Side-chain changes in a minibinder against a Ruficoccus phosphatase

A tryptophan stood out from the surface of the target, a low molecular weight phosphatase family protein from Ruficoccus, and a helical minibinder of 64 residues was modelled around it. All structures and outcomes here were computed rather than measured, so every effect on binding is a prediction.

Target sequence: MSERYILFVCTGNYYRSRFAEAVFNHGAQAEGLPWRAFSRGLFPGWVEDNSDLSPHTRAALATRGIPLHHTGSKRTQLTREDMERAAHTIVLKKTEHHPMMRKAFPELADQVEYWEVHDIDFADPAEALPEIEQLVQNLIEQLKRNPEGNFLRTGPSKA

Starting binder sequence: MRSRKEIWEEKNEVLVKIMDVAEENGYPFKDVLNEKVVEKYAKKNPELKKLLKRFHELKEELRQ

In silico complex, binder last:
Amino acid sequence: MSERYILFVCTGNYYRSRFAEAVFNHGAQAEGLPWRAFSRGLFPGWVEDNSDLSPHTRAALATRGIPLHHTGSKRTQLTREDMERAAHTIVLKKTEHHPMMRKAFPELADQVEYWEVHDIDFADPAEALPEIEQLVQNLIEQLKRNPEGNFLRTGPSKA
Amino acid sequence: MRSRKEIWEEKNEVLVKIMDVAEENGYPFKDVLNEKVVEKYAKKNPELKKLLKRFHELKEELRQ
């Protein structure tokens, strides 16, 4: 019984990474995979909202019947130790997060996987969360085929 | 005229510039993670003060 961890990262650990974490954990559990996820934010301390989870994420999870216990209770700061503990780190929007990663973790910034997910504050909210869900489902399907998770940090054909 | 996306993109760019200014002044990165600590530094650093003000202005625009 050796569970391995996917780490999802966004800026605030309030919305996108929390949704990805919950969808992954719920789906991975349903598939019996030895994989779990946790999530972190690059700047969670700069989010002034008093809630610990975006109403958009809460509503989207409820609509999908995904219990909230699949994500953490509060916004949590990304550390180097988190990325060392995770078997694979996925940072949700390269154009937003790569500059932040380069400043915060210069040795690791080009060693993690980047997705390019729209922020729902600026795009159609219906597209942003379904996009994250589809990407997470693709990851689950990949892990079903390769349960040991042979991640290459930047996957040579990922484009 | 500006879209919410453009405002949000500028806000994130300002945050990165805050990190740049903090690095230039030798402030520990752990302190940049805490906005209250950055506010203290900003009292002695006009560039940082201007960036912090801009960051809050952009946040306020997004709430509209």

That tryptophan, Trp46, lay among the binder's Leu15, Ile18, Glu35, Val38, Leu52 and Phe55. The binder's first helix also ran past the target's Phe43, Glu96, Met100 and Lys103, while its fourth reached the target's Glu48. Each design was compared with the parent sequence, meaning the best one found up to that point.

The first design changed arginine 63 to alanine in the binder's fourth helix, where the arginine had only grazed the target's Glu48. Predicted binding stayed about the same, and the change was not kept. Alanine made no lasting contact, but there had apparently been little to lose.

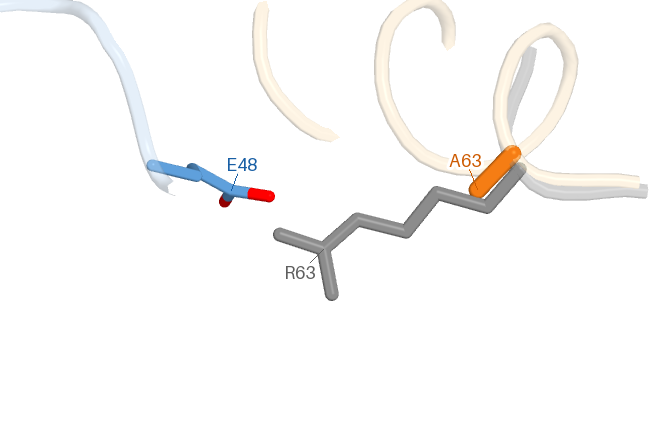
Arginine 63 to alanine near the target's Glu48, with the old side chain in gray, the new one in orange and target residues in blue. Here and below, any dashes link polar atoms that lie close in one sampled model; only those that persist from model to model count as bonds in the text.

In the same helix, phenylalanine 55 to glutamine replaced a ring that rested against the target's Trp46. The modelled interface neither improved nor deteriorated, so phenylalanine stayed. Glutamine still lay against the tryptophan, suggesting that this contact did not require an aromatic ring.

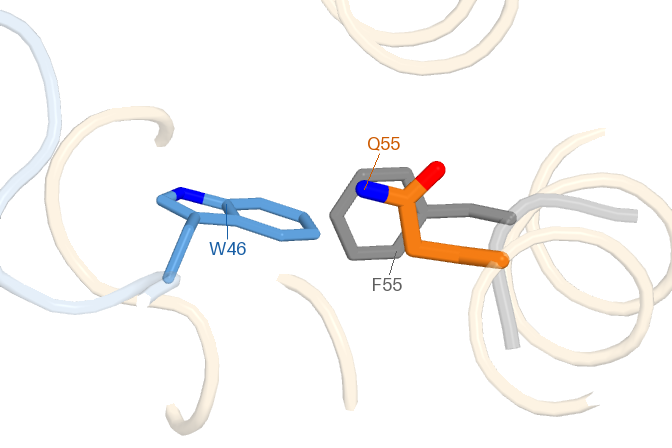
Phenylalanine 55 to glutamine, beside the target's Trp46.

One turn along came lysine 59 to glutamine. The lysine had donated a hydrogen bond to the backbone of the target's Trp46 and leaned on Glu48. This change was expected to help, and it entered the parent sequence. Glutamine kept the Glu48 contact but lost the hydrogen bond, so the contacts did not explain the gain.

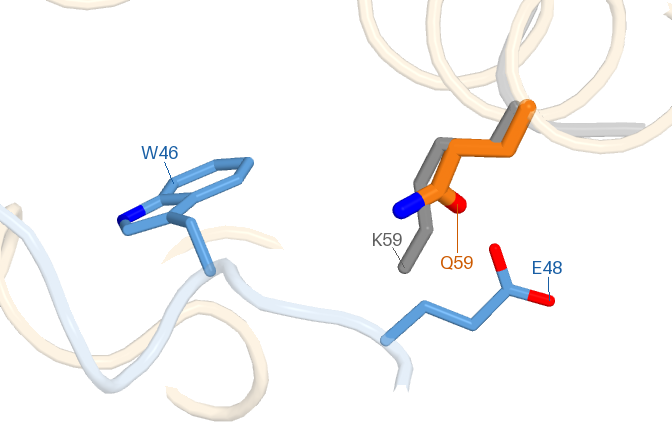
Lysine 59 to glutamine, with the target's Trp46 and Glu48.

In the new parent sequence, the binder's Arg63 lay against the target's Glu48 and formed a salt bridge with it. Changing arginine 63 to methionine made predicted binding weaker. Methionine found no steady partner, although contacts appeared elsewhere. The lost charge pair may have mattered, but so may the cost of leaving a greasy side chain unpartnered near an acid.

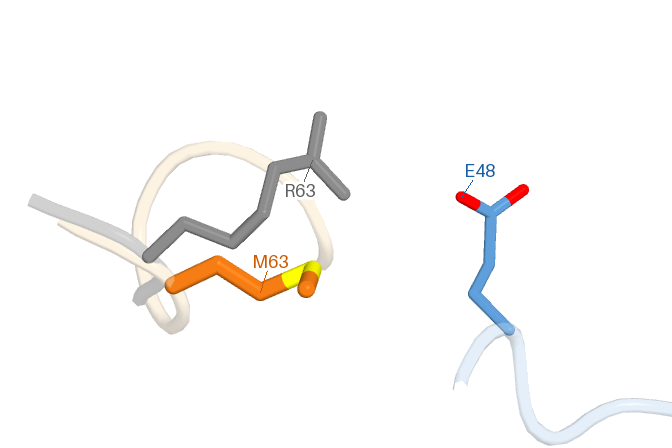
Arginine 63 to methionine, near the target's Glu48.

Leucine 52 to phenylalanine altered another fourth-helix residue that touched the target's Trp46. The modelled interface deteriorated. Phenylalanine still reached the tryptophan, so perhaps its larger, rigid ring fitted the available space less comfortably than leucine.

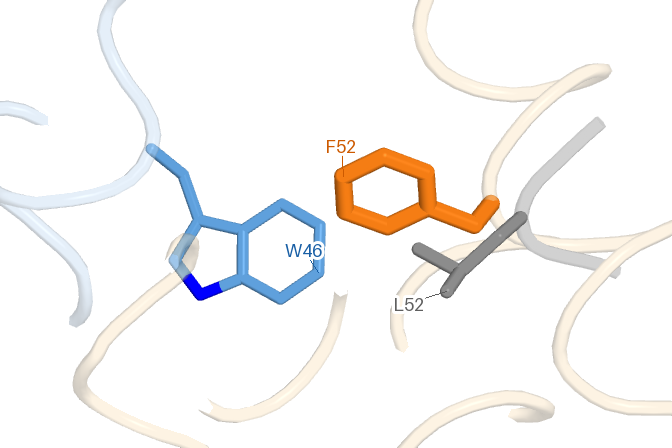
Leucine 52 to phenylalanine, beside the target's Trp46.

The next design changed glutamine 59 to arginine, where the binder's glutamine rested on the target's Glu48. It was computed to be roughly neutral, and glutamine was retained. Arginine added a salt bridge to Glu48, while elsewhere the binder's Leu62 met the target's Phe122 and its Val16 left the target's Pro99. These gains and losses may have offset one another.

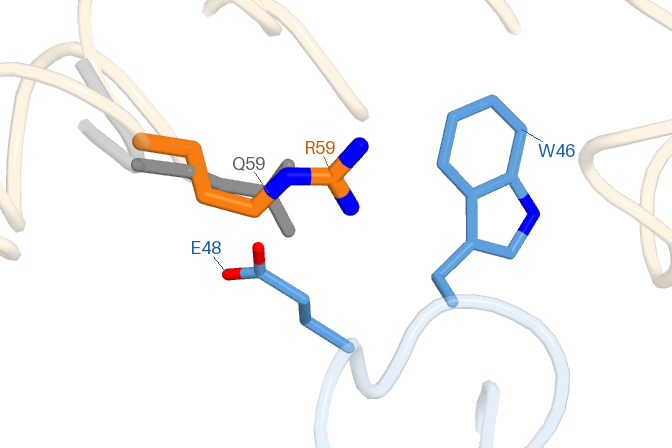
Glutamine 59 to arginine, with the target's Trp46 and Glu48.

Glutamate 9 to arginine reversed a charge in the binder's first helix, at a position with no stable target contact. Predicted binding was essentially unchanged, as was the parent sequence. Arginine found no partner either, which probably explained the indifference to charge.

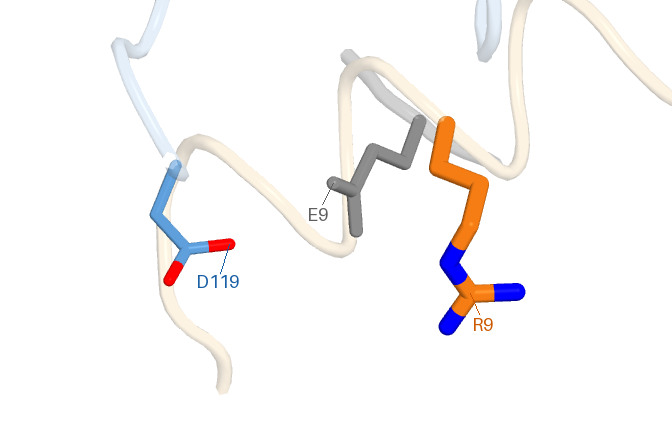
Glutamate 9 to arginine, shown with the target's Asp119.

In the binder's second helix, leucine 33 to proline replaced a side chain that sat against the target's Phe43 and Gln77. By the model, this design was less likely to bind. A backbone hydrogen bond to the target's Trp46 appeared, but the leucine's packing was gone. Proline also restricts backbone shape, which may have added to the cost.

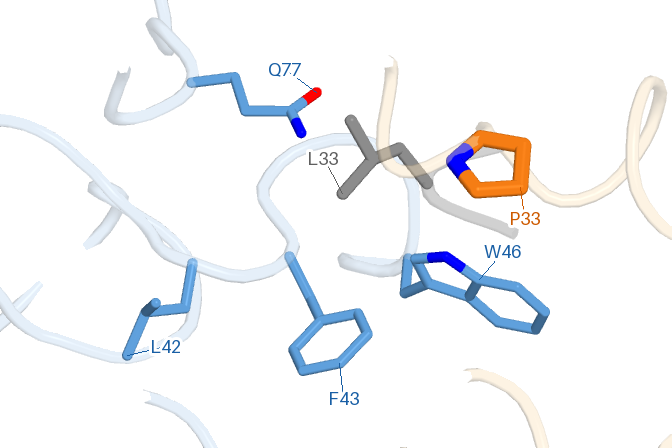
Leucine 33 to proline, among the target's Leu42, Phe43, Trp46 and Gln77.

Glutamate 23 to proline, in the first helix, exchanged a residue that formed a salt bridge with the target's Lys103. It was computed to be strongly unfavorable, and the binder could no longer be placed reliably on the target. Proline lacks the amide hydrogen that a helix uses for its own hydrogen bonds, so beyond removing a charge it probably distorted a helix bearing much of the interface.

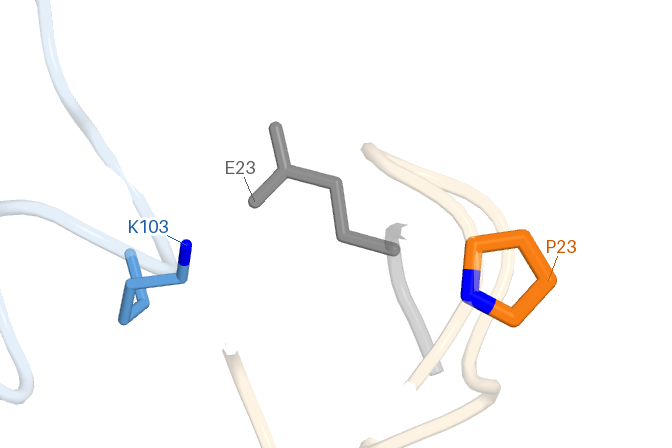
Glutamate 23 to proline, with the variant laid onto the earlier design's pose near the target's Lys103.

Phenylalanine 55 to valine returned to the binder's ring beside the target's Trp46. Predicted binding was far weaker, and no trustworthy bound arrangement emerged. Since glutamine had been tolerated, lost aromaticity was an unlikely cause. Valine is shorter and branches at its beta carbon, next to the backbone, so it may have both fallen short of the tryptophan and suited the helix poorly.

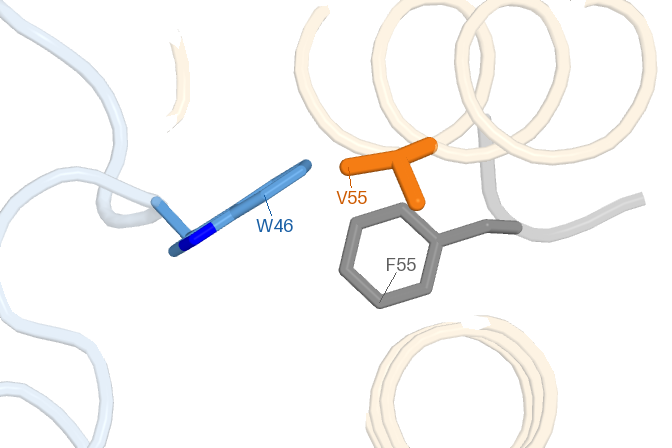
Phenylalanine 55 to valine, with the target's Trp46.

Leucine 33 to valine shortened the binder's side chain facing the target's Phe43 and Gln77. The change was expected to hurt. Valine kept the Gln77 contact and made a backbone hydrogen bond to the target's Trp46, but lost Phe43. As with proline, that hydrogen bond seemed to be poor compensation for the packing given up.

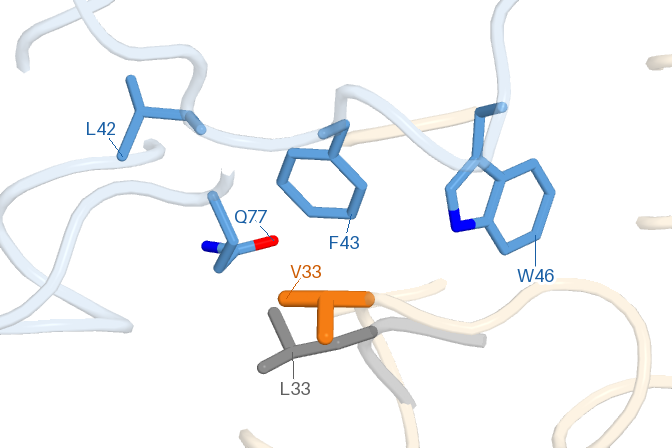
Leucine 33 to valine, among the target's Leu42, Phe43, Trp46 and Gln77.

Leucine 33 to alanine cut the same side chain, still lying on the target's Phe43 and Gln77, down to a methyl group. The modelled interface improved, and this design became the parent sequence. Alanine touched Gln77, and its backbone formed a hydrogen bond with that of the target's Gly45. Elsewhere, the binder's Met19 gained the target's Met100 and Ala104, and its Trp8 traded the target's Glu96 for Asp121. A small residue plausibly let the two backbones settle closer together.

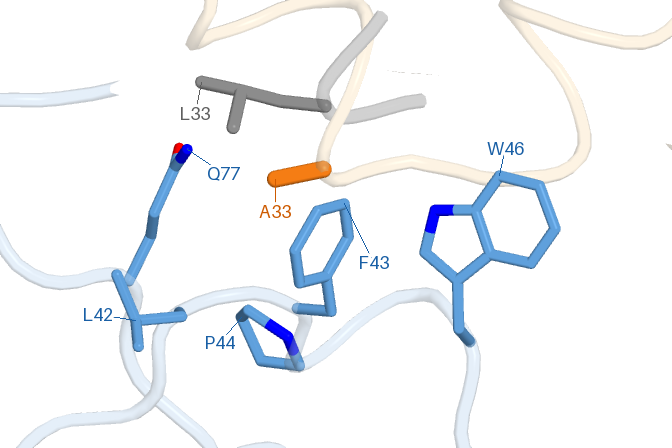
Leucine 33 to alanine, among the target's Leu42, Phe43, Pro44, Trp46 and Gln77.

Arginine 63 to asparagine again replaced the binder's salt-bridge partner for the target's Glu48. The design was about as likely to bind as before, by the model, and was not adopted. Asparagine only brushed Glu48. The bridge therefore looked dispensable, and methionine's earlier penalty may have owed more to its hydrophobic bulk, although the parent sequences differed.

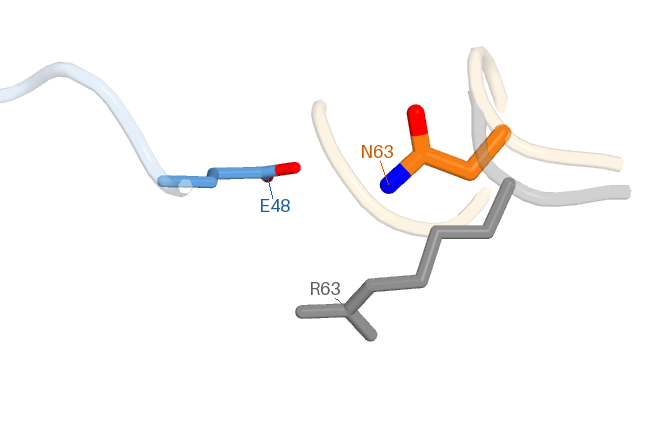
Arginine 63 to asparagine, near the target's Glu48.

Methionine 19 to valine changed a first-helix residue nestled among the target's Phe43, Met100, Lys103 and Ala104. The modelled interface deteriorated sharply. Valine held on to Phe43 and Lys103 but reached neither Met100 nor Ala104, and neighboring contacts shifted, with the binder's Val16 leaving the target's Pro99. A short, beta-branched side chain probably could not fill this largely nonpolar patch.

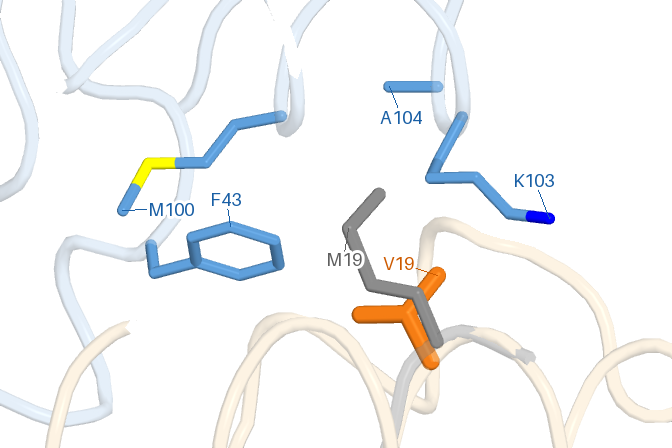
Methionine 19 to valine, with the target's Phe43, Met100, Lys103 and Ala104.

One design combined tryptophan 8 to tyrosine, in the first helix, with glutamine 59 to arginine, in the fourth. The tryptophan had lain against the target's Asp121 and hydrogen bonded to its backbone, while the glutamine had touched Glu48. Predicted binding was stronger, and both changes passed into the parent sequence.

The binder's Tyr8 hydrogen bonded to the target's Glu96 and packed against it and Ile120. Its Arg59 made a salt bridge with the target's Glu48 and a hydrogen bond to the Trp46 backbone. Hydroxyl and guanidinium groups both pair well with carboxylates, which may explain the gain. Arginine alone had been neutral in an earlier parent sequence, but tyrosine was never tried alone, so the credit belonged to the pair.

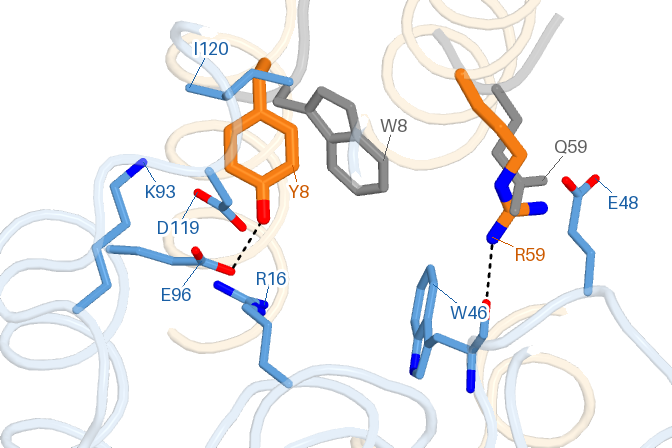
Tryptophan 8 to tyrosine and glutamine 59 to arginine, with target residues including Trp46, Glu48, Glu96 and Ile120.

Methionine 19 to leucine revisited the binder's contact with the target's Phe43, Met100, Lys103 and Ala104. It was expected to make little difference, and methionine remained. Leucine lost Ala104 but, unlike valine, still reached Met100. That extra reach, or leucine's greater ease in a helix, may have separated the two outcomes.

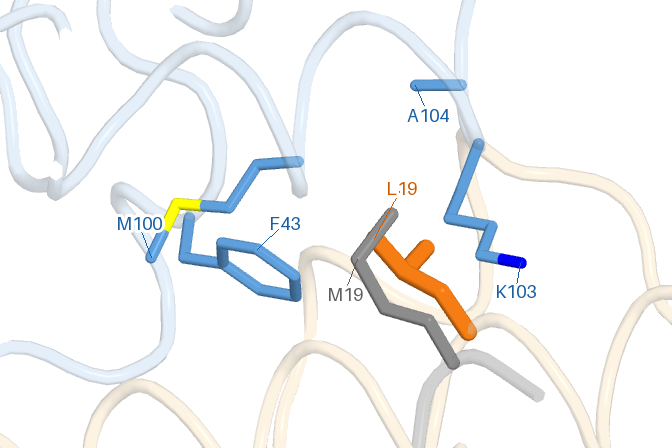
Methionine 19 to leucine, with the target's Phe43, Met100, Lys103 and Ala104.

Asparagine 34 to aspartate put a negative charge in a binder loop, where the asparagine had skimmed the target's Gly45 and Trp46. Predicted binding hardly moved, and the change was set aside. Aspartate touched the same residues just as lightly, presumably too lightly for its charge to matter.

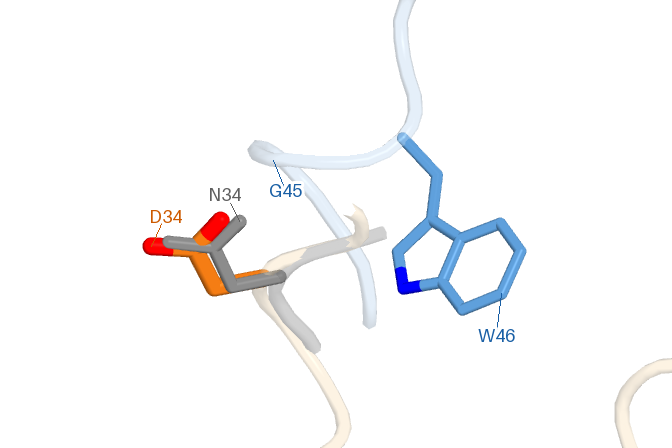
Asparagine 34 to aspartate, near the target's Gly45 and Trp46.

Alanine 33 to isoleucine enlarged a binder residue that by then touched the target's Phe43 and Gln77 and shared a backbone hydrogen bond with Gly45. This was computed to be unfavorable. Isoleucine kept the packing but lost the hydrogen bond. The binder's Met19 also withdrew from the target's Met100 and Ala104, and its Phe29 from the target's Leu42, as though the added bulk had propped the surfaces apart.

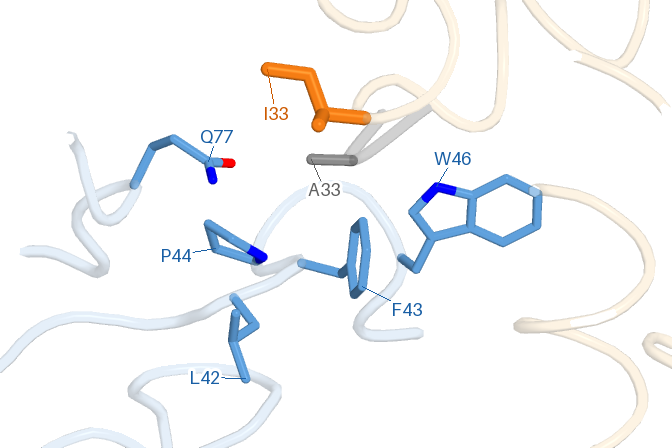
Alanine 33 to isoleucine, among the target's Leu42, Phe43, Pro44, Trp46 and Gln77.

Near the start of the first helix, arginine 4 to tyrosine replaced a residue in glancing contact with the target's Ile120, Phe122 and Ala123. The modelled interface was no better or worse, so arginine stayed. Tyrosine settled against Phe122 and Ala123, but packing at this edge apparently added little.

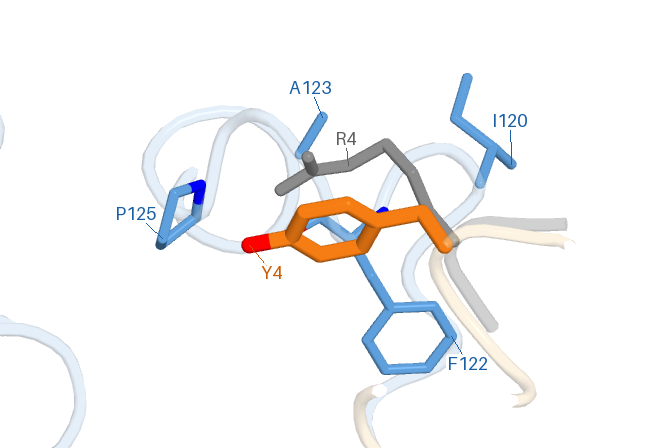
Arginine 4 to tyrosine, with the target's Ile120, Phe122, Ala123 and Pro125.

The best design overall differed from the start by tryptophan 8 to tyrosine, leucine 33 to alanine and lysine 59 to arginine, the last by way of glutamine. Its predicted binding was far stronger than that of the starting binder, and its interface was modelled with confidence.

Final binder sequence: MRSRKEIYEEKNEVLVKIMDVAEENGYPFKDVANEKVVEKYAKKNPELKKLLKRFHELREELRQ

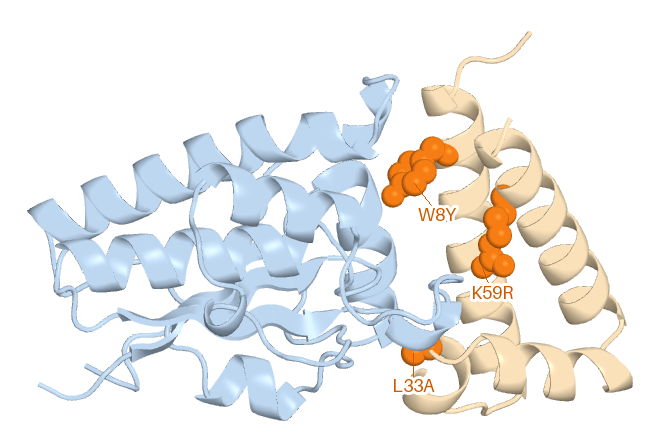
The whole final complex, with the target in pale blue, the binder in pale orange and the side chains that differ from the start as orange spheres.

Taken together, the predictions favored a binder that enclosed the target's Trp46 in a snug, mostly nonpolar pocket built from Leu15, Ile18, Glu35, Val38, Leu52 and Phe55. Only the last two were varied: position 52 preferred leucine to phenylalanine, and position 55 accepted phenylalanine or glutamine. Binder position 19 called for methionine or leucine, long enough to span the target's Phe43 and Met100. Position 33 did best with alanine, whose backbone paired with the target's Gly45.

Around that core, the predictions favored polar partners for the target's acids, with the binder's Tyr8 at Glu96 and its Arg59 at Glu48 introduced together. The changes tried at binder positions 4, 9 and 34 mattered little, and position 63 tolerated alanine or asparagine. The choices to avoid, by the model, were valine at 19 or 55 and proline at 23 above all, followed by proline, valine or isoleucine at 33, phenylalanine at 52 and methionine at 63.